The surface that this antibody Fv covered on its target, a DUF2132 domain-containing protein, was mostly helical, with a few loop residues alongside. It was rich in lysine and arginine, whose long, positively charged side chains lay among small polar residues and a few hydrophobic ones.

The target sequence was: MRIFPTEHSMSTAQHNALHGKTLEQILTELVAHYQWHGLAERIDVRCFKSNPTIKSSLTFLRKTPWAREKVEQLYVKLQRQA

The starting design was: VH: QVQLQESGPGLVKPSETLSLTCTVSGFSVSNEIFHWVRQAPGKGLEWLGVILVGIGTFYNTPFTSRLTISVDTSKNQFSLKLSSVTAADTAVYYCARDEDEYFDHWGQGTLVTVSS VL: EIVLTQSPDFQSVTPKEKVTITCRASQSVGTDLHWYQQKPDQSPKLLIKHATTLASGIPSRFSGSGSGTDFTLTINSLEAEDAATYYCQQVYKSPDTFGQGTKLEIK

Predicted complex (target, then binder):
Amino acid sequence: MRIFPTEHSMSTAQHNALHGKTLEQILTELVAHYQWHGLAERIDVRCFKSNPTIKSSLTFLRKTPWAREKVEQLYVKLQRQA
Amino acid sequence: QVQLQESGPGLVKPSETLSLTCTVSGFSVSNEIFHWVRQAPGKGLEWLGVILVGIGTFYNTPFTSRLTISVDTSKNQFSLKLSSVTAADTAVYYCARDEDEYFDHWGQGTLVTVSS
Amino acid sequence: EIVLTQSPDFQSVTPKEKVTITCRASQSVGTDLHWYQQKPDQSPKLLIKHATTLASGIPSRFSGSGSGTDFTLTINSLEAEDAATYYCQQVYKSPDTFGQGTKLEIK
């Protein structure tokens, strides 16, 4: 089953919304807004459920490109609502 | 006092499985992040993989079919198994703790030689 | 995979001189780059974390600078004990990678 015919692609507008932001900053802002519980509801990954911390989640996301992309997309969505 | 100590056989035959243990003292392995890194004699450092205890494991691409990293929390240890070894796997193997994406504590290293 | 290329591979230096080692990443790694020192027959030791922050217990003659693709480790007044091999490491994107190393010798 193919779910991602063009893996890891993001629009130019999405890249611009992330400009100057570290993954740690992105994750910190998402956790502040959604809390770990809310983040886990939106993105189904173990690092947001099992004793979540910024440290462990950051390491997981750097090792998991599809999850990192979902986190970045959620952040872009949050920034548009502000 | 945080310490990591690698242990295991120093000699492994080709095609067999290399098995190492890292014993952790001074803190619990639970909810921690640990890496394996190796260094062939006279060469640079090569990242092998990471265990996020309670979450998952990730391996460097060349090793995905041969490498297993696991943890035994009751013994405060984590382990490496590398199957189907060749002479190219001869190296000093290090375990290391990930503090904040950098490796703040390393074991002393253990040389594993793959030879007939 | 992100390739880190260090320069120089090897340098013979005189004590008290300023030493500069560079690390160039094949793509931006932000500040997710660390420096390690490895003396012969020893484990690596953390020197600089997150490109610029001196690790605990490391002498102030060591400093790091840079972001993105170009990074520098500086030893302002070389001591004899600084003879070692130095490695940069990126953790921005899996797999973690190290530079090939820079060996410093004392003249």
């Amino acid at each position: 089953m193919r779910i991602f015919p063009t893996e890891h692609s993001m629009s130019t507008a999405q890249h611009n919304a992330l400009h100057g932001k570290t993954l740690e900053q992105i994750l910190t802002e998402l956790v502040a807004h959604y809390q770990w519980h809310g983040l886990a509801e939106r993105i189904d990954v173990r690092c947001f459920k099992s004793n979540p911390t910024i440290k462990s989640s950051l390491t997981f996301l750097r090792k998991t490109p599809w999850a990192r992309e979902k986190v970045e997309q959620l952040y872009v969505k949050l920034q548009r609502q502000a | 006092q945080v310490q990591l100590q690698e242990s295991g056989p120093g000699l492994v035959k080709p095609s067999e499985t290399l098995s190492l243990t890292c014993t952790v003292s001074g803190f619990s392995v639970s909810n921690e992040i640990f890496h394996w890194v190796r260094q062939a004699p006279g060469k640079g450092l090569e990242w092998l993989g990471v265990i996020l205890v309670g979450i998952g494991t990730f391996y460097n691409t060349p090793f995905t079919s041969r490498l297993t990293i696991s943890v035994d929390t009751s013994k405060n240890q984590f382990s490496l198994k590398l199957s189907s070894v060749t002479a190219a796997d001869t190296a000093v193997y290090y375990c290391a703790r990930d503090e904040d994406e950098y490796f703040d504590h390393w074991g002393q290293g253990t040389l594993v030689t793959v030879s007939s | 995979e992100i390739v880190l290329t260090q320069s120089p591979d090897f340098q013979s230096v005189t004590p008290k001189e300023k030493v500069t080692i560079t690390c160039r990443a094949s793509q931006s790694v932000g500040t997710d780059l660390h420096w390690y020192q490895q003396k012969p027959d020893q484990s690596p030791k953390l020197l600089i974390k997150h490109a610029t922050t001196l690790a605990s217990g490391i002498p102030s003659r060591f400093s790091g600078s840079g972001s993105g693709t170009d990074f520098t480790l500086t030893i302002n007044s070389l001591e004899a004990e600084d003879a070692a091999t130095y490695y940069c490491q990126q953790v921005y994107k899996s797999p973690d990678t190290f530079g090939q190393g820079t060996k410093l010798e004392i003249k």

Residues were numbered sequentially along each chain rather than by an antibody convention, with binder residues marked heavy or light. All structures and binding outcomes described here were predicted by computation, and none was measured. Each candidate was made from the best design so far, called the working design, and compared with it.

The first candidate changed heavy aspartate 98 to glutamate in CDR-H3, where the aspartate had a backbone hydrogen bond to target Lys55. It ranked better than the start and became the working design. Heavy Glu98 packed against target Thr59 and hydrogen-bonded to it, while the backbone bonds from heavy positions 98 and 99 to target Lys55 disappeared. The extra methylene probably brought the carboxylate within reach of the threonine.

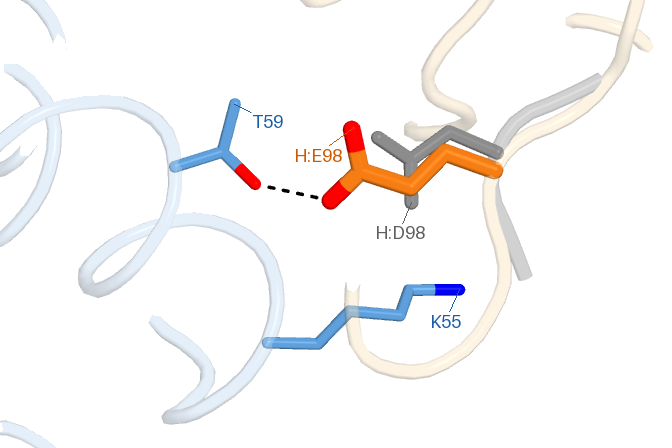
Heavy aspartate 98 to glutamate beside target Lys55 and Thr59, with the old side chain in gray, the new one in orange and target residues in blue. The close-ups each come from a single predicted structure, whose polar contacts are dashed; the text counts only contacts that most of the models share.

In CDR-H2, the mutation of heavy isoleucine 55 to tryptophan replaced a side chain resting on target Cys47 and Phe60. This candidate ranked far worse and was set aside. It could not be placed on the target with confidence, possibly because the indole was too large for the space the isoleucine had filled.

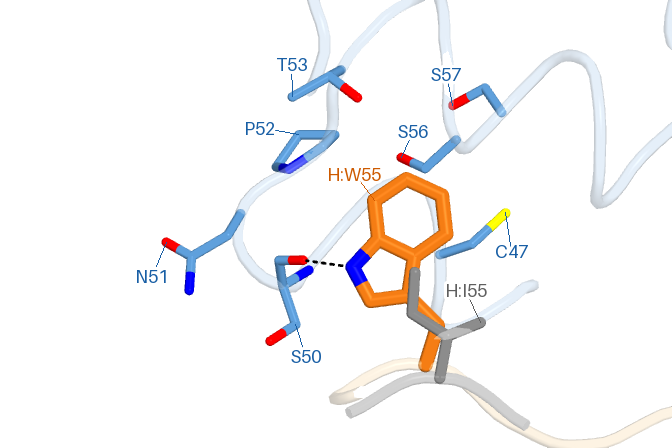
Heavy isoleucine 55 to tryptophan among target residues including Cys47, Ser50, Asn51 and Ser56.

The same loop was altered by changing heavy leucine 52 to glutamine. The leucine lay against target Ser56, Thr59 and Phe60. In silico, the candidate greatly underperformed the working design. No reliable binding arrangement emerged, and a plausible cause was the cost of burying a polar amide beside an aromatic ring.

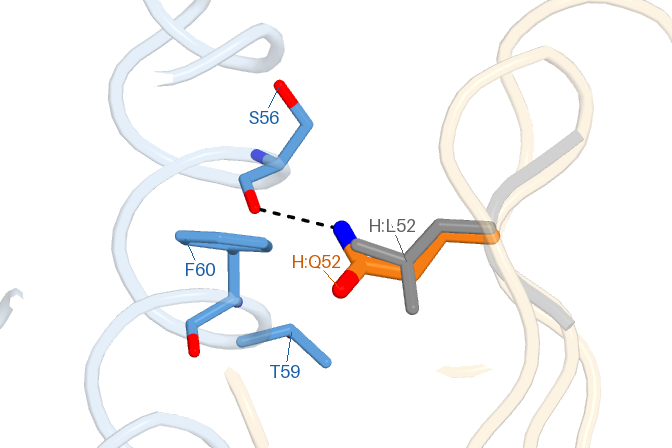
Heavy leucine 52 to glutamine with target Ser56, Thr59 and Phe60.

Light serine 94 to arginine affected a CDR-L3 residue that touched target Lys63 and shared a main-chain hydrogen bond with target Arg62. The result ranked far worse, and its position on the target was uncertain. A long cationic side chain may have been both crowded and repelled by these two basic residues.

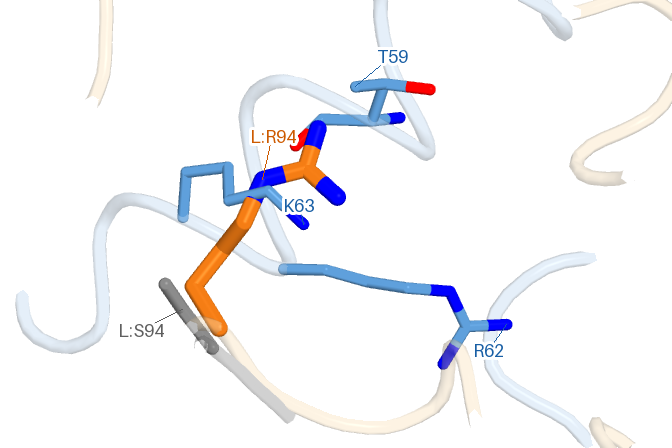
Light serine 94 to arginine, laid onto the earlier design's pose, with target Thr59, Arg62 and Lys63.

Another candidate changed heavy glycine 56 to alanine, at a CDR-H2 position that had no consistent contact with the target. It outperformed the working design in silico, and the mutation was carried forward with heavy Glu98. The alanine packed against target Phe60, and neighbouring heavy Ile55 gained contact with target Arg46. The methyl group probably extended the hydrophobic surface around the phenylalanine and may also have steadied the loop.

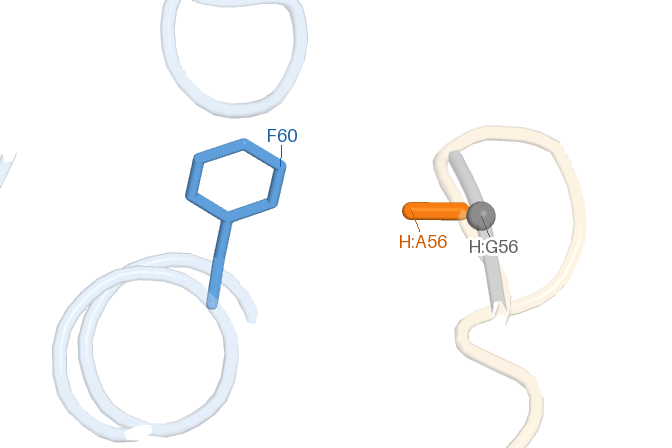
Heavy glycine 56 to alanine next to target Phe60.

In CDR-L3, light tyrosine 92 to tryptophan replaced a residue that leaned on target Arg68 and made backbone hydrogen bonds to target Arg62 and Arg68. The candidate ranked worse, so the tyrosine stayed. Tryptophan kept the packing but lost the hydrogen bonds, which suggested that the larger ring had shifted the local backbone.

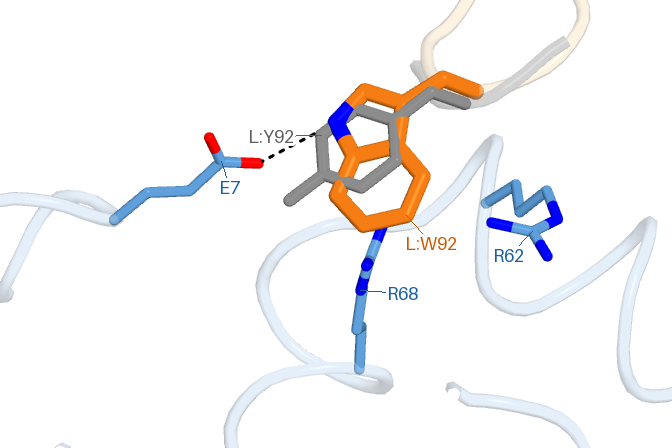
Light tyrosine 92 to tryptophan with target Glu7, Arg62 and Arg68.

Heavy aspartate 100 to serine removed a charge from a CDR-H3 residue that only grazed target Lys55. The ranking was essentially unchanged, and the mutation was not adopted. The serine's contact with the lysine was just as marginal, so the position apparently contributed little in this design.

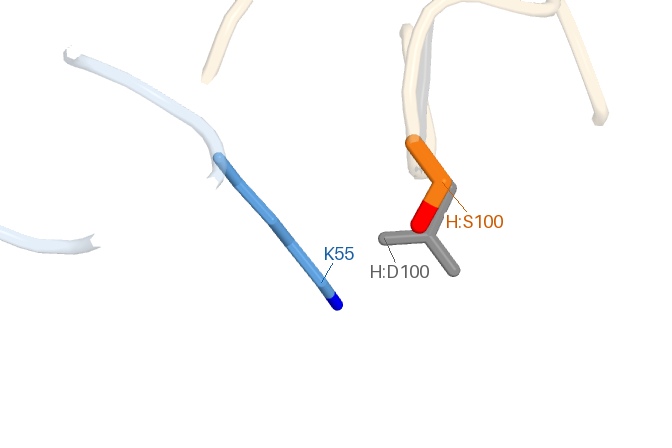
Heavy aspartate 100 to serine near target Lys55.

The mutation of heavy phenylalanine 58 to glutamine took away a CDR-H2 ring that lay against target Phe60 and Lys63. This candidate underperformed by a wide margin in silico and gave no dependable model of the complex. A flexible amide was presumably a poor substitute for a flat face that could meet both an aromatic ring and the hydrocarbon stem of a lysine.

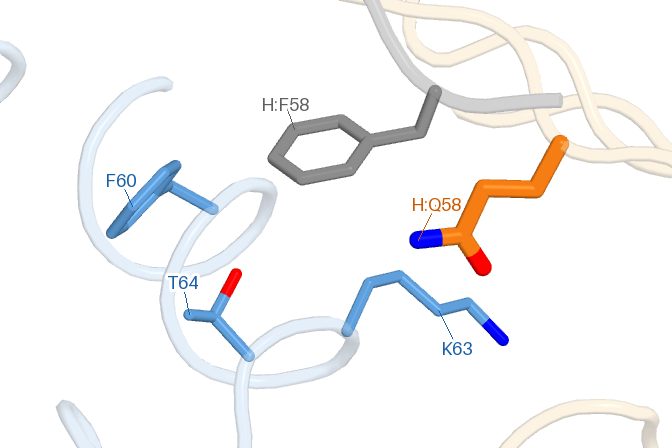
Heavy phenylalanine 58 to glutamine with target Phe60, Lys63 and Thr64.

Next came heavy isoleucine 55 to asparagine, at a position that by then touched target Arg46, Cys47 and Phe60. It ranked far worse than the working design, with no well-defined placement. Asparagine is close to isoleucine in size but polar, so this result and the earlier one with tryptophan suggested a need for both hydrophobicity and moderate bulk.

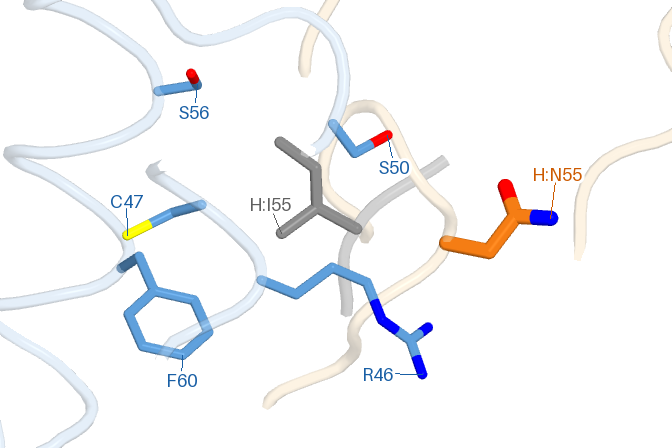
Heavy isoleucine 55 to asparagine, superimposed on the earlier design's pose, with target Arg46, Cys47, Ser50, Ser56 and Phe60.

Heavy leucine 52 to phenylalanine enlarged a side chain then in contact with target Thr59 and Phe60. The candidate underperformed severely in silico, and its contacts could not be assigned reliably. Since glutamine had also fared badly, the site probably depended on the shape of leucine as well as its nonpolar character.

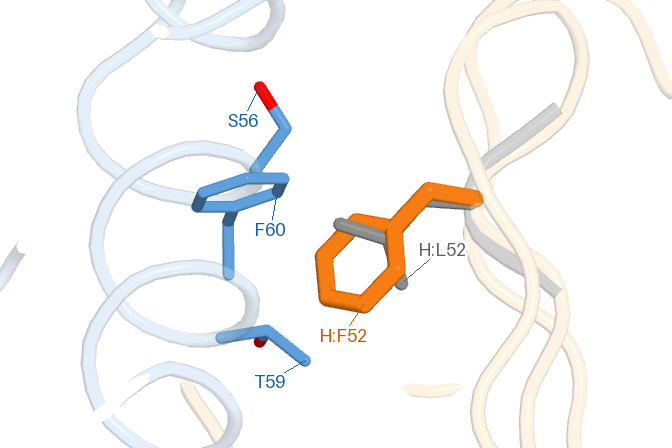
Heavy leucine 52 to phenylalanine, laid onto the earlier design's pose, with target Ser56, Thr59 and Phe60.

Changing heavy phenylalanine 58 to glycine removed altogether the side chain that met target Phe60 and Lys63. This ranked far worse, and the prediction settled on no trustworthy complex. As with glutamine, loss of the ring's packing was the simplest explanation, perhaps compounded here by a looser backbone.

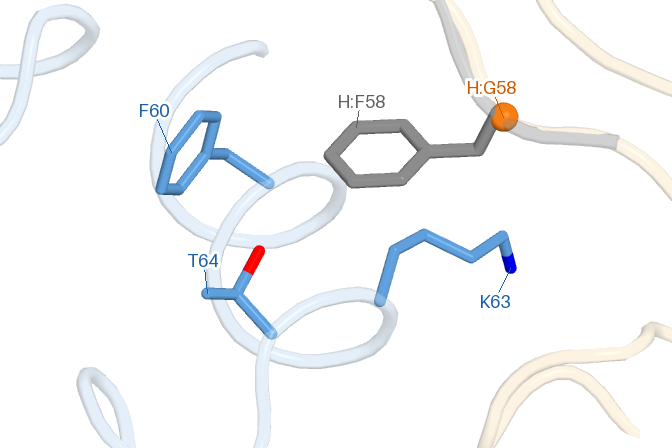
Heavy phenylalanine 58 to glycine, placed in the earlier design's pose, with target Phe60, Lys63 and Thr64.

Light aspartate 96 to glutamine neutralised a CDR-L3 residue that formed a salt bridge with target Lys63. The candidate ranked far worse, and how it would sit on the target was unclear. The lysine was flanked by heavy Phe58 and the framework residue heavy Trp47, and in those nonpolar surroundings it probably needed a countercharge.

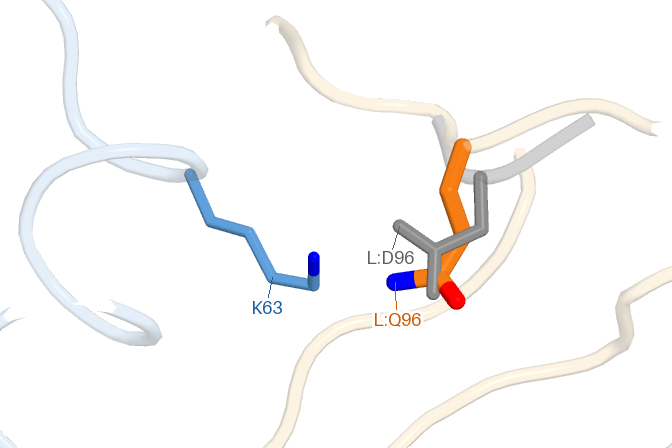
Light aspartate 96 to glutamine beside target Lys63.

In CDR-H1, heavy asparagine 31 to aspartate added a charge to a residue that touched target Asn51 and hydrogen-bonded to it. It underperformed in silico and was dropped. The aspartate kept both interactions, so the contacts did not explain the result.

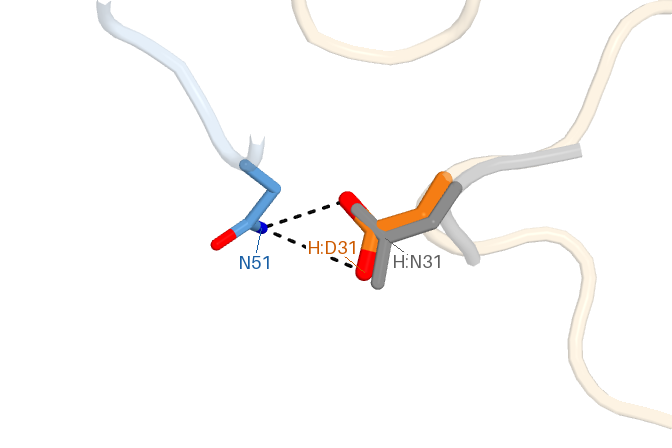
Heavy asparagine 31 to aspartate beside target Asn51.

Heavy glutamate 101 to tyrosine replaced a CDR-H3 side chain that packed against target Leu58 and Arg62 and formed a salt bridge with the latter. Against the working design it ranked far worse. No credible binding geometry was obtained, perhaps because a bulky neutral ring could neither pair with the arginine's charge nor fit where the glutamate had been.

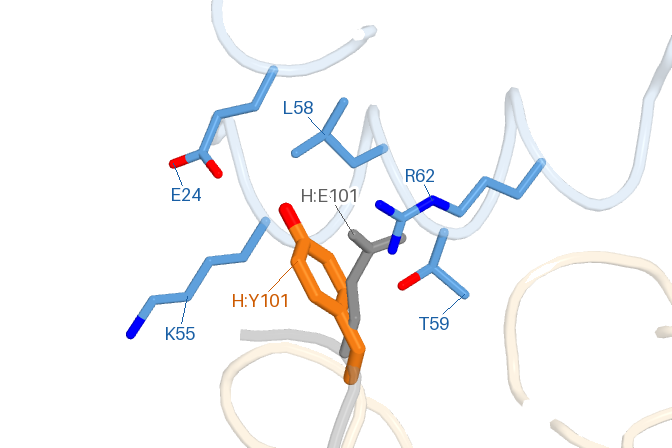
Heavy glutamate 101 to tyrosine with target Glu24, Lys55, Leu58, Thr59 and Arg62.

Light serine 94 to glycine trimmed the residue that contacted target Lys63 and bonded through its main chain to target Arg62. This candidate ranked better and became the working design. Glycine preserved that bond and exchanged the packing on target Lys63 for a backbone hydrogen bond to it. Taken with the arginine result, this suggested a tight spot where a small, flexible residue let the main chain approach the target.

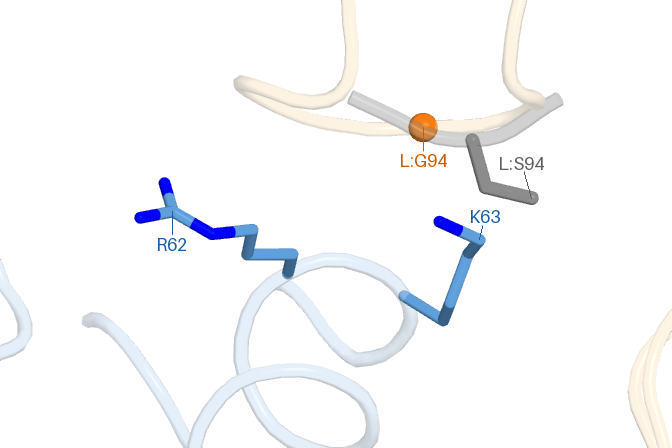
Light serine 94 to glycine with target Arg62 and Lys63.

The best design overall thus combined heavy aspartate 98 to glutamate, heavy glycine 56 to alanine and light serine 94 to glycine. It ranked far better than the start, and its interface was predicted with confidence.

Its sequence was: VH: QVQLQESGPGLVKPSETLSLTCTVSGFSVSNEIFHWVRQAPGKGLEWLGVILVGIATFYNTPFTSRLTISVDTSKNQFSLKLSSVTAADTAVYYCAREEDEYFDHWGQGTLVTVSS VL: EIVLTQSPDFQSVTPKEKVTITCRASQSVGTDLHWYQQKPDQSPKLLIKHATTLASGIPSRFSGSGSGTDFTLTINSLEAEDAATYYCQQVYKGPDTFGQGTKLEIK

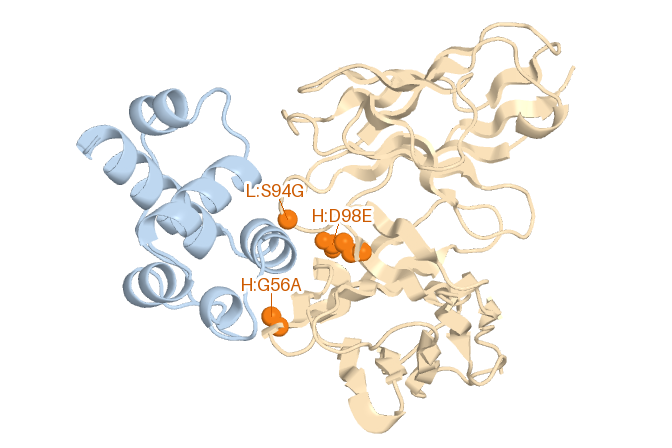
The whole final complex, with the target in pale blue, the binder in pale orange and the side chains that differ from the start as orange spheres.

Taken together, the predictions favored a binder with a closely fitted hydrophobic surface around target Phe60. CDR-H2 supplied it through medium-sized aliphatic side chains at heavy Leu52 and Ile55, a methyl group at heavy Ala56 and an aromatic ring at heavy Phe58. Nearby, they favored an acid long enough to reach target Thr59 at heavy position 98, and a neutral amide at heavy position 31, facing target Asn51.

The basic residues of the target were met by carboxylates, with light Asp96 paired to target Lys63 and heavy Glu101 to target Arg62. The final model also had salt bridges from light Asp32 to target Arg62 and from heavy Glu99 and Asp100 to target Lys55, although the first two of these binder residues were never varied and the third had tolerated serine earlier. In CDR-L3, light Tyr92 and Gly94 supported backbone hydrogen bonding to target Arg62, Lys63 and Arg68. Predicted binding suffered most from polar or oversized residues at heavy positions 52 and 55, loss of the ring at heavy position 58, replacement of the acid at heavy position 101 or light position 96, and a large basic side chain at light position 94.